Nanobody designs against methylsterol monooxygenase 2-2

Target, from Streptophyta: MASFVESGWQYLVTHFSDFQLACIGSFLLHESVFFLSGLPFIFLERQGFLSKYKIQTKNNTPAAQGKCITRLLLYHFSVNLPLMLASYPVFRAMGMRSSFPLPSWKEVSAQILFYFIIEDFVFYWGHRILHSKWLYKNVHSVHHEYATPFGLTSEYAHPAEILFLGFATIVGPALTGPHLITLWLWMVLRVLETVEAHCGYHFPWSLSNFLPLYGGADFHDYHHRLLYTKSGNYSSTFVYMDWIFGTDKGYRRLKTLKENGDMKQT

Starting nanobody, numbered sequentially: QVQLQESGGGLVQAGGSLRLSCAASGNIEWIDEMGWYRQAPGKEREFVAGIIVDYTYYADSVKGRFTISRDNAKNTVYLQMNSLKPEDTAVYYCAAGDYDRDTLYWGQGTQVTVSS

Co-folded model of the target and the binder:
Amino acid sequence: MASFVESGWQYLVTHFSDFQLACIGSFLLHESVFFLSGLPFIFLERQGFLSKYKIQTKNNTPAAQGKCITRLLLYHFSVNLPLMLASYPVFRAMGMRSSFPLPSWKEVSAQILFYFIIEDFVFYWGHRILHSKWLYKNVHSVHHEYATPFGLTSEYAHPAEILFLGFATIVGPALTGPHLITLWLWMVLRVLETVEAHCGYHFPWSLSNFLPLYGGADFHDYHHRLLYTKSGNYSSTFVYMDWIFGTDKGYRRLKTLKENGDMKQT
Amino acid sequence: QVQLQESGGGLVQAGGSLRLSCAASGNIEWIDEMGWYRQAPGKEREFVAGIIVDYTYYADSVKGRFTISRDNAKNTVYLQMNSLKPEDTAVYYCAAGDYDRDTLYWGQGTQVTVSS
């Protein structure tokens, strides 16, 4: 019996061109995953559901949330979609294919693990540079407009920063030339992780409670919540770079103080 | 490179109140935590209250009587001291910590004297 995955992929490659799958398919997949994963957190905030797990007691107004959504839709169609369409020559140069045979689970797992490692390395340095005086003022401050993240804020950013995020995401795949199905999996994992990092909630079941070195929402919310342009906690997914370079010490101090039980949130 | 200026100290009778202010200037973008310490004559400097992000915490001797707060627009931290006791007499120092650089900045201090 052909697997469910193999049958589904056979349908796609039979009915769509490589360009359609690589560019249009990727865009639609990204939009679907991004909004389906992110919109529930807006719902939770508006309804007050699970509020005991909110990292910050402050809530965003419906107007502020609406501004974010409007800007996202505008930028996703006016910037991200054209860039995705224009990226096809890059996909071809990388050696990306959509044909059978599908990659083995071992190849996919090894590539995904490598992509997380390399993406955190690239993102850490780029993100730290974005906090330099000029770049923060003119580029990265757009992303920090929402000091109380709510999921969809993960992609609320200046177009130049969106290009950097694309670069950090694609550098690993550019080095290994993966199958398109692996690129799709990588994109889905990245979107889910970035939405989770900005979701504003820390649940008992959050991955950061179980997965070593995983930062999650608590780690990244600290980054957004600093009152000045300074931030620590620059890593995307895994926090090994912050640990190595000592840029998470304020966050570690806060966690120590919370464990002592004397803290009040204002 | 970070300058802290305290104000609001003075003489007050037991049971009275004072509000201390600490204005921060300079390269304040790296500050993780701000707080208040005090030093009575002949004693070691001791922690009073701290604020990190939007969390506050206090020394046991001042819980319920002192409140630390922050005005982000003015880059200023306040210490509201109520129900003052003669034991609260000390020089009060504002402190600011940059933990990534292992640096702690201090203000000049402001005298608080509580008469019985």
């Amino acid at each position: 019996m052909a697997s469910f995955v193999e049958s589904g992929w056979q349908y796609l490659v039979t009915h769509f061109s490589d360009f359609q799958l690589a560019c249009i398919g990727s865009f639609l997949l990204h939009e679907s995953v991004f909004f389906l994963s992110g919109l529930p957190f807006i719902f939770l905030e508006r309804q007050g559901f699970l509020s005991k797990y909110k990292i910050q007691t402050k809530n965003n107004t419906p107007a502020a949330q609406g501004k974010c959504i409007t800007r996202l839709l505008l930028y996703h169609f006016s910037v991200n979609l054209p860039l995705m369409l224009a990226s096809y020559p890059v996909f071809r140069a990388m050696g990306m294919r959509s044909s059978f045979p599908l990659p083995s689970w071992k190849e996919v797992s090894a590539q995904i693990l490598f992509y997380f490692i390399i993406e955190d390395f690239v993102f850490y340095w780029g993100h730290r540079i974005l906090h330099s005086k000029w770049l923060y003022k003119n580029v990265h401050s757009v992303h920090h407009e929402y000091a109380t993240p709510f999921g969809l804020t993960s992609e609320y950013a200046h177009p130049a920063e969106i290009l950097f995020l694309g670069f950090a995401t694609i550098v690993g795949p550019a080095l290994t030339g993966p199958h398109l199905i692996t690129l799709w999996l990588w994109m889905v994992l990245r979107v889910l992780e970035t939405v989770e990092a900005h979701c504003g909630y820390h649940f008992p079941w959050s991955l950061s409670n179980f997965l070593p070195l995983y930062g999650g929402a608590d780690f990244h919310d600290y980054h957004h919540r600093l009152l000045y342009t300074k931030s620590g906690n620059y890593s995307s997914t895994f926090v090994y770079m912050d640990w190595i370079f000592g840029t998470d010490k304020g966050y570690r101090r806060l966690k120590t103080l919370k464990e002592n039980g004397d803290m009040k949130q204002t | 490179q970070v300058q802290l200026q305290e104000s609001g100290g003075g003489l007050v009778q037991a049971g009275g109140s004072l509000r201390l202010s600490c204005a921060a200037s300079g390269n304040i973008e790296w500050i993780d935590e701000m707080g208040w310490y005090r030093q009575a004559p002949g004693k070691e400097r001791e922690f009073v209250a701290g604020i990190i992000v939007d969390y506050t915490y206090y020394a046991d001797s001042v819980k319920g009587r002192f409140t630390i707060s922050r005005d982000n627009a003015k880059n200023t931290v306040y210490l509201q001291m109520n129900s003052l006791k003669p034991e609260d007499t000390a020089v009060y120092y504002c402190a600011a910590g940059d933990y990534d650089r292992d640096t702690l900045y201090w203000g000049q201090g402001t005298q608080v004297t509580v008469s019985s």

Every structure and binding outcome here comes from prediction, and nothing has been measured.

Design 1. Problem: The starting nanobody is the first template. Its D32 (CDR1) and D100 (CDR3) form salt bridges with target K230, while Y99 lies against target K249, G250 and R253. What follows from D to N at position 32, Y to W at 99 and D to T at 100? Solution: Computed binding goes up, and this becomes the template. N32 hydrogen-bonds to the target's S231 backbone, W99 keeps the tyrosine's partners, and T100 only grazes the surface. The broader ring or new hydrogen bond may outweigh the lost salt bridges, though no edit is isolated.

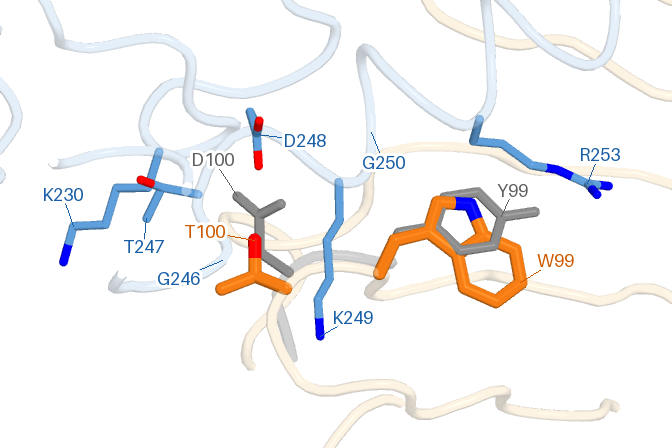
Y to W at 99 and D to T at 100 near target K230, K249 and R253, with old side chains gray, new ones orange and target residues blue. In every panel, a dashed line is a polar contact in that particular model; the text counts only contacts that most of the models share.

Design 2. Problem: In CDR1, I28 and I31 both rest on target Y228. How do I to W at position 28 and I to Y at 31 fare? Solution: The design scores far below the template. Neither ring finds a lasting contact. Binder V53 gains target L226, but E29 loses its backbone hydrogen bond to target K230, and framework R70 leaves target L227. The bulkier rings probably displace the loop.

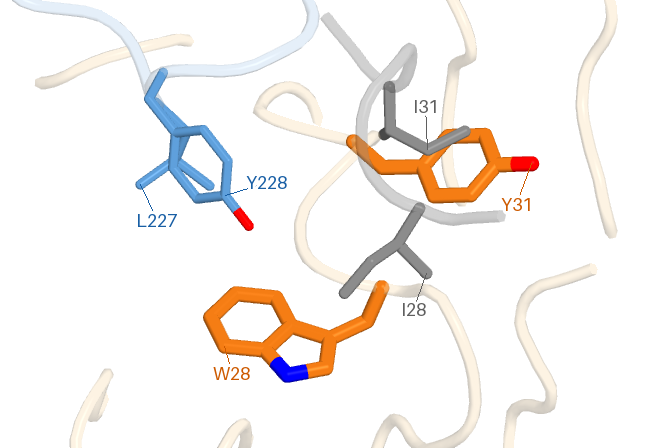
I to W at 28 and I to Y at 31 beside target L227 and Y228.

Design 3. Problem: CDR1's E33 pairs with target R253, and M34 brushes target Y228. What about E to M at position 33 with M to I at 34? Solution: These edits are predicted to impair binding severely, and no reliable pose emerges. Methionine cannot balance arginine's charge, a plausible cause.

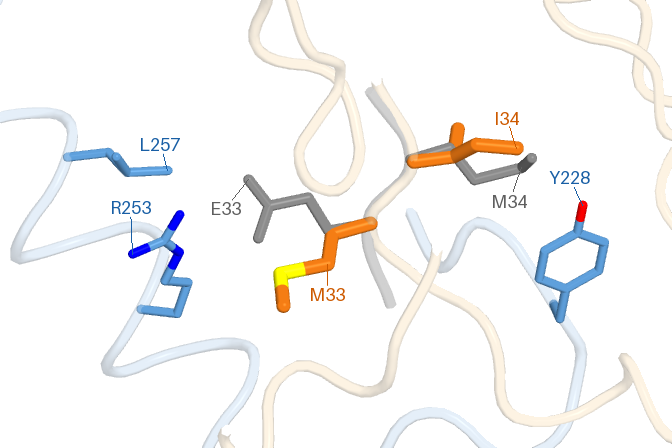
E to M at 33 and M to I at 34, overlaid on the template's pose near target Y228 and R253.

Design 4. Problem: In CDR2, I52 contacts target R253, L254 and L257. D54 makes a salt bridge to target R225 and hydrogen bonds to Q265 and T266. What do I to L at position 52 and D to N at 54 do? Solution: Computed binding drops sharply, leaving the nanobody's placement uncertain. Asparagine lacks the charge that suits R225, and leucine's different branching may also matter.

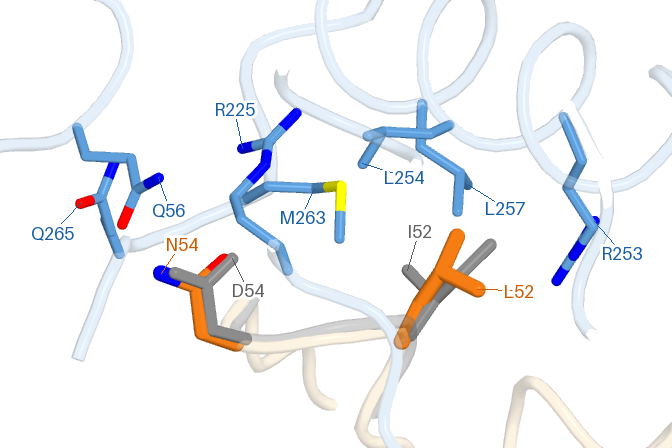
I to L at 52 and D to N at 54 among target R225, L254 and Q265.

Design 5. Problem: CDR2's Y55 sits against target L254, K258, M263 and Q265, hydrogen-bonding to R225 and K258. CDR3's D102 pairs with target K249. What comes of Y to L at position 55 and D to G at 102? Solution: This is expected to be a much weaker binder, without a dependable pose. Leucine offers neither ring nor hydroxyl, which may explain the loss.

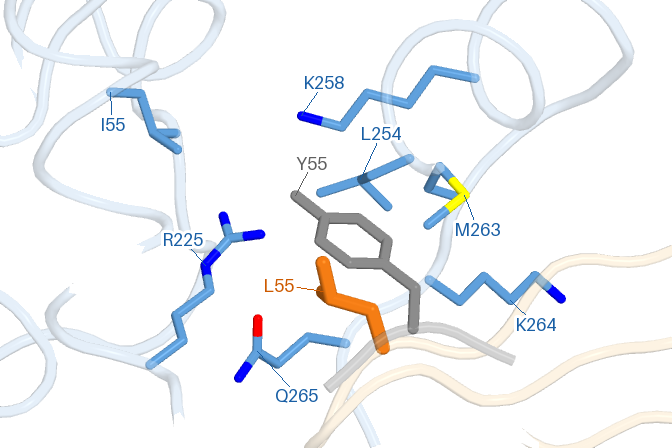
Y to L at 55 near target L254, K258 and M263.

Design 6. Problem: CDR1's E29 holds target K230 through both backbone and charge, and D102 pairs with target K249. How does the nanobody take E to W at position 29 and D to E at 102? Solution: The pair is expected to hurt greatly, and the complex is not predicted with confidence. Position 102 keeps its charge, so suspicion falls on the bulky, neutral tryptophan beside K230.

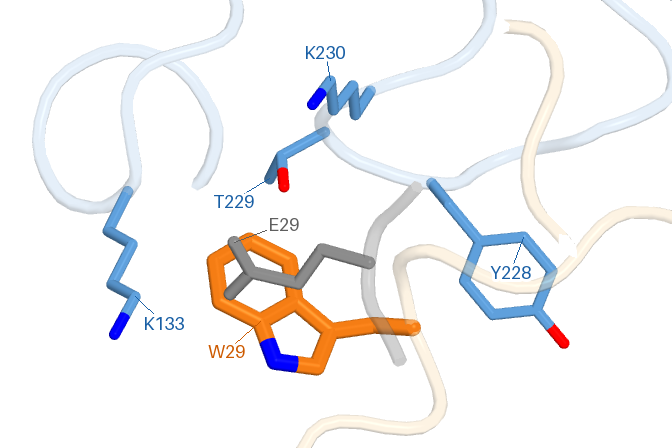
E to W at 29 near target Y228, T229 and K230.

Design 7. Problem: Binder N32 hydrogen-bonds to the target's S231 backbone, and E33 pairs with target R253. What happens with N to V at position 32 and E to L at 33? Solution: The design scores well below the template, with no trustworthy pose. Hydrophobic side chains can supply neither polar link, the likely trouble.

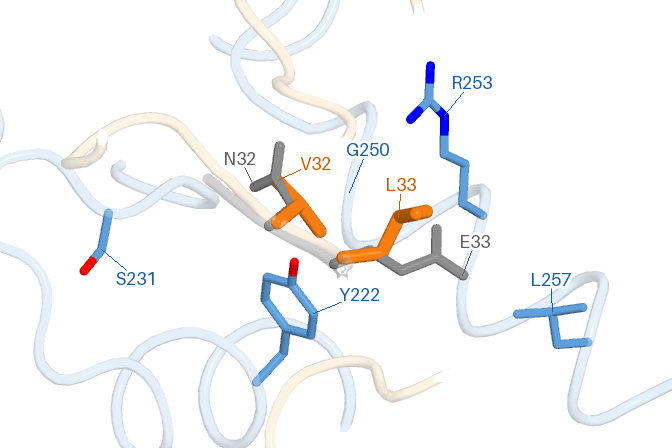
N to V at 32 and E to L at 33 near target S231 and R253.

Design 8. Problem: Binder I31 touches target Y228, while D54 and D102 pair with target R225 and K249. What is the effect of I to V at position 31, D to Q at 54 and D to Q at 102? Solution: Computed binding falls steeply, and the docking is unresolved. As in design 4, position 54 loses its charge, a possible shared cause.

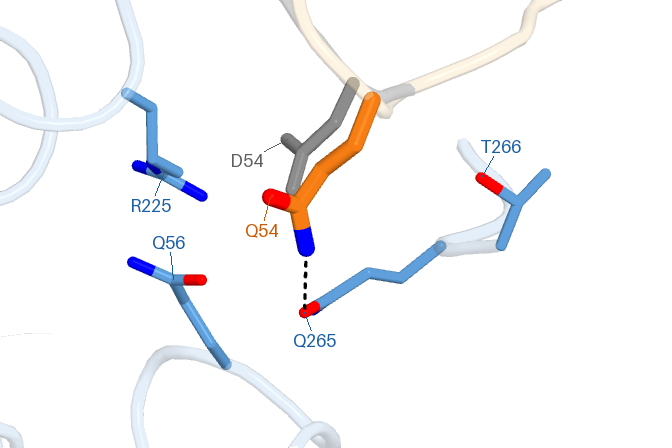
D to Q at 54 beside target R225, Q265 and T266.

Design 9. Problem: Binder I28 touches target Y228, Y55 lies among target L254, K258 and M263, and T56 hydrogen-bonds to the target's K264 backbone. What results from I to L at position 28, Y to T at 55 and T to Q at 56? Solution: A far weaker binder is expected, and its position is unclear. Threonine is probably too short to replace the tyrosine, though the other edits may contribute.

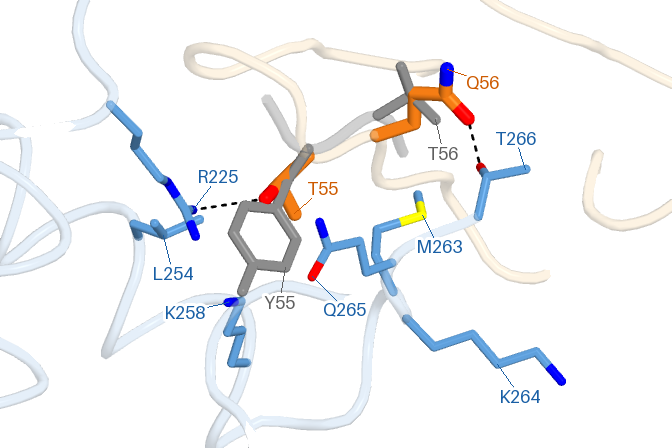
Y to T at 55 and T to Q at 56 near target K258, M263 and K264.

Design 10. Problem: Binder I28 and E29 meet target Y228 and K230, and Y55 reaches target K258. Where do I to V at position 28, E to Q at 29 and Y to V at 55 lead? Solution: They are predicted to impair binding heavily, giving no convincing pose. Losing the charge at 29 or the ring at 55 could be responsible.

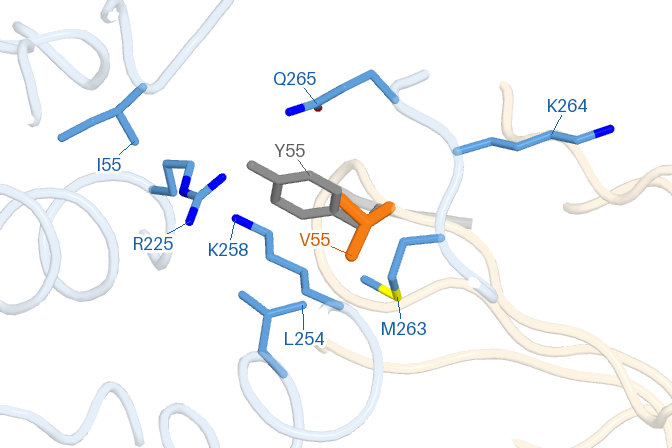
Y to V at 55 near target L254, K258 and M263.

Design 11. Problem: CDR2's V53 touches target Y222 and R225, and D102 pairs with target K249. What about V to A at position 53 with D to G at 102? Solution: The edits are predicted to improve binding, making this the new template. A53 retains Y222, G102 has no persistent partner, and binder T100 settles against target G246. The contacts do not clearly explain the gain, but the K249 salt bridge appears dispensable, pointing to position 55 in design 5.

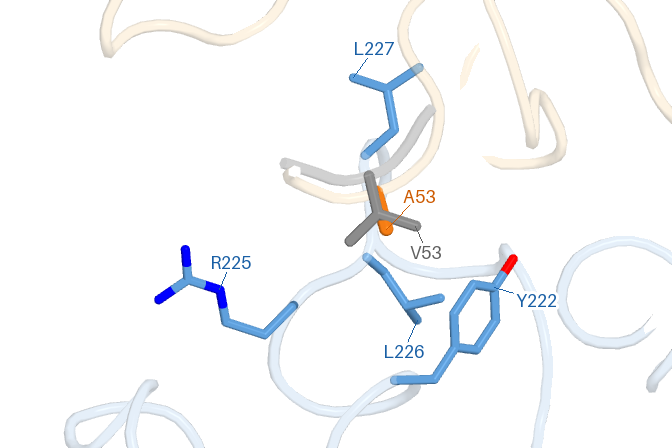
V to A at 53 beside target Y222 and R225.

Design 12. Problem: Binder Y55 covers target L254, K258 and M263, and W99 covers target K249, G250 and R253. How do Y to S at position 55 and W to S at 99 perform? Solution: Computed binding goes far down, and no pose is credible. Small serines presumably leave both patches bare.

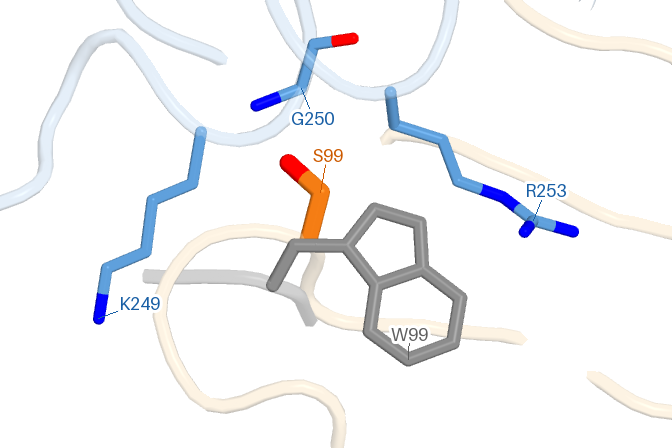
W to S at 99, overlaid on the template's pose near target K249, G250 and R253.

Design 13. Problem: Binder Y55 hydrogen-bonds to target K258, and CDR2's Y57 does so to target R253 while touching L257 and M263. What do Y to I at position 55 and Y to R at 57 bring? Solution: They are expected to hurt badly, with the binding mode left undetermined. Both rings disappear, and arginine may also repel R253.

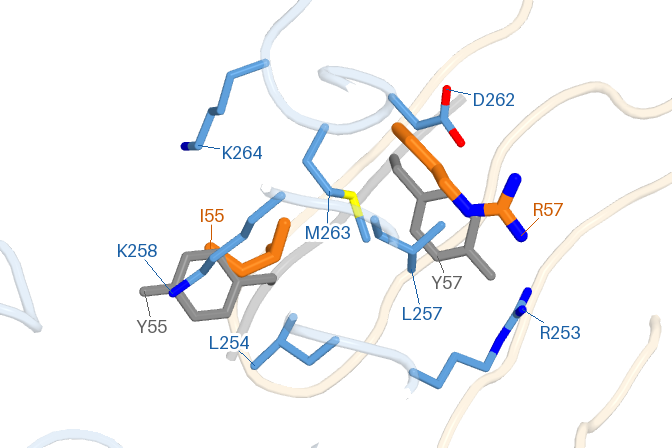
Y to I at 55 and Y to R at 57 near target R253, L257 and K258.

Design 14. Problem: Binder I52 touches target R253 and L254, A53 touches target Y222, and Y55 reaches target K258. What follows from I to P at position 52, A to D at 53 and Y to H at 55? Solution: The design scores far below the template and lacks a reliable pose. Proline may distort CDR2, aspartate may be costly to bury, and histidine has less reach than tyrosine.

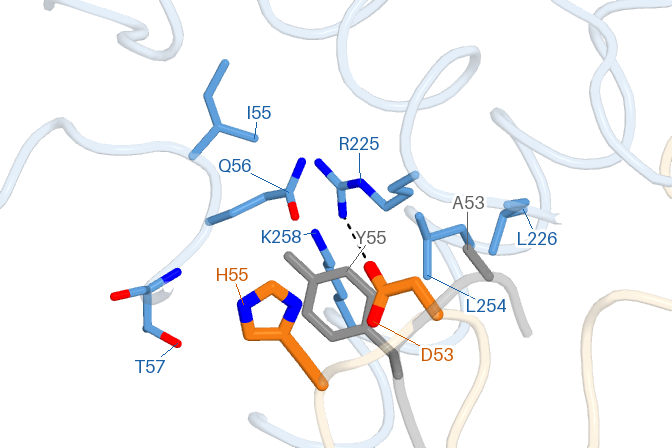
A to D at 53 and Y to H at 55 near target R225, L254 and K258.

Design 15. Problem: Binder N32 and T100 hydrogen-bond to the target backbone at S231 and G246, and Y57 to target R253. What happens with N to H at position 32, Y to L at 57 and T to S at 100? Solution: Computed binding declines greatly, and the arrangement is uncertain. Losing tyrosine's ring and hydroxyl may matter, as in design 13, but the edits cannot be separated.

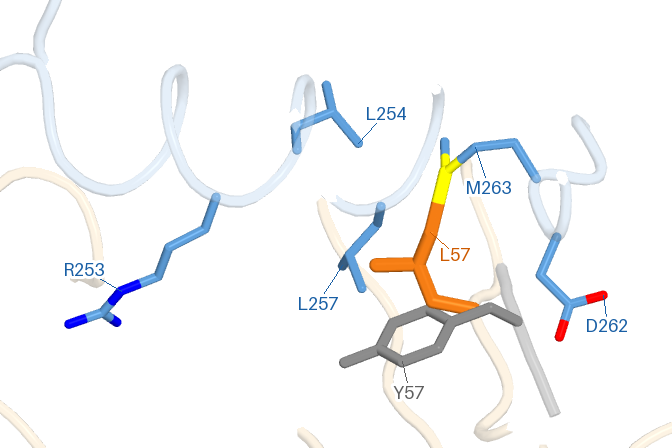
Y to L at 57 near target R253, L257 and M263.

Design 11 is the best overall, with a confident modelled interface and predicted binding far above the start. It carries N32, A53, W99, T100 and G102.

Final sequence: QVQLQESGGGLVQAGGSLRLSCAASGNIEWINEMGWYRQAPGKEREFVAGIIADYTYYADSVKGRFTISRDNAKNTVYLQMNSLKPEDTAVYYCAAGDWTRGTLYWGQGTQVTVSS

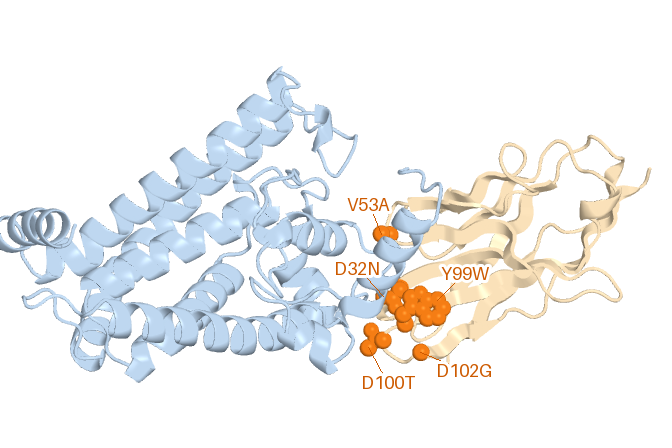
The final complex, with the target pale blue, the binder pale orange and side chains that differ from the start as orange spheres.

The predictions favor aromatic residues along the target's 249–258 helix: Y55 by L254 and K258, Y57 by R253 and L257, and W99 over G250. They favor acids at binder positions 33 and 54, facing target R253 and R225, and probably at 29, beside K230. Isoleucines suit positions 28 and 31 against target Y228, and 52 against L254. Small polar N32, T56 and T100 can bond to the target backbone, while 53 and 102 accept very small residues. The predictions argue against rings at 28 and 31 together, replacing either tyrosine, or neutralizing 33 or 54, although every such edit was tested alongside others.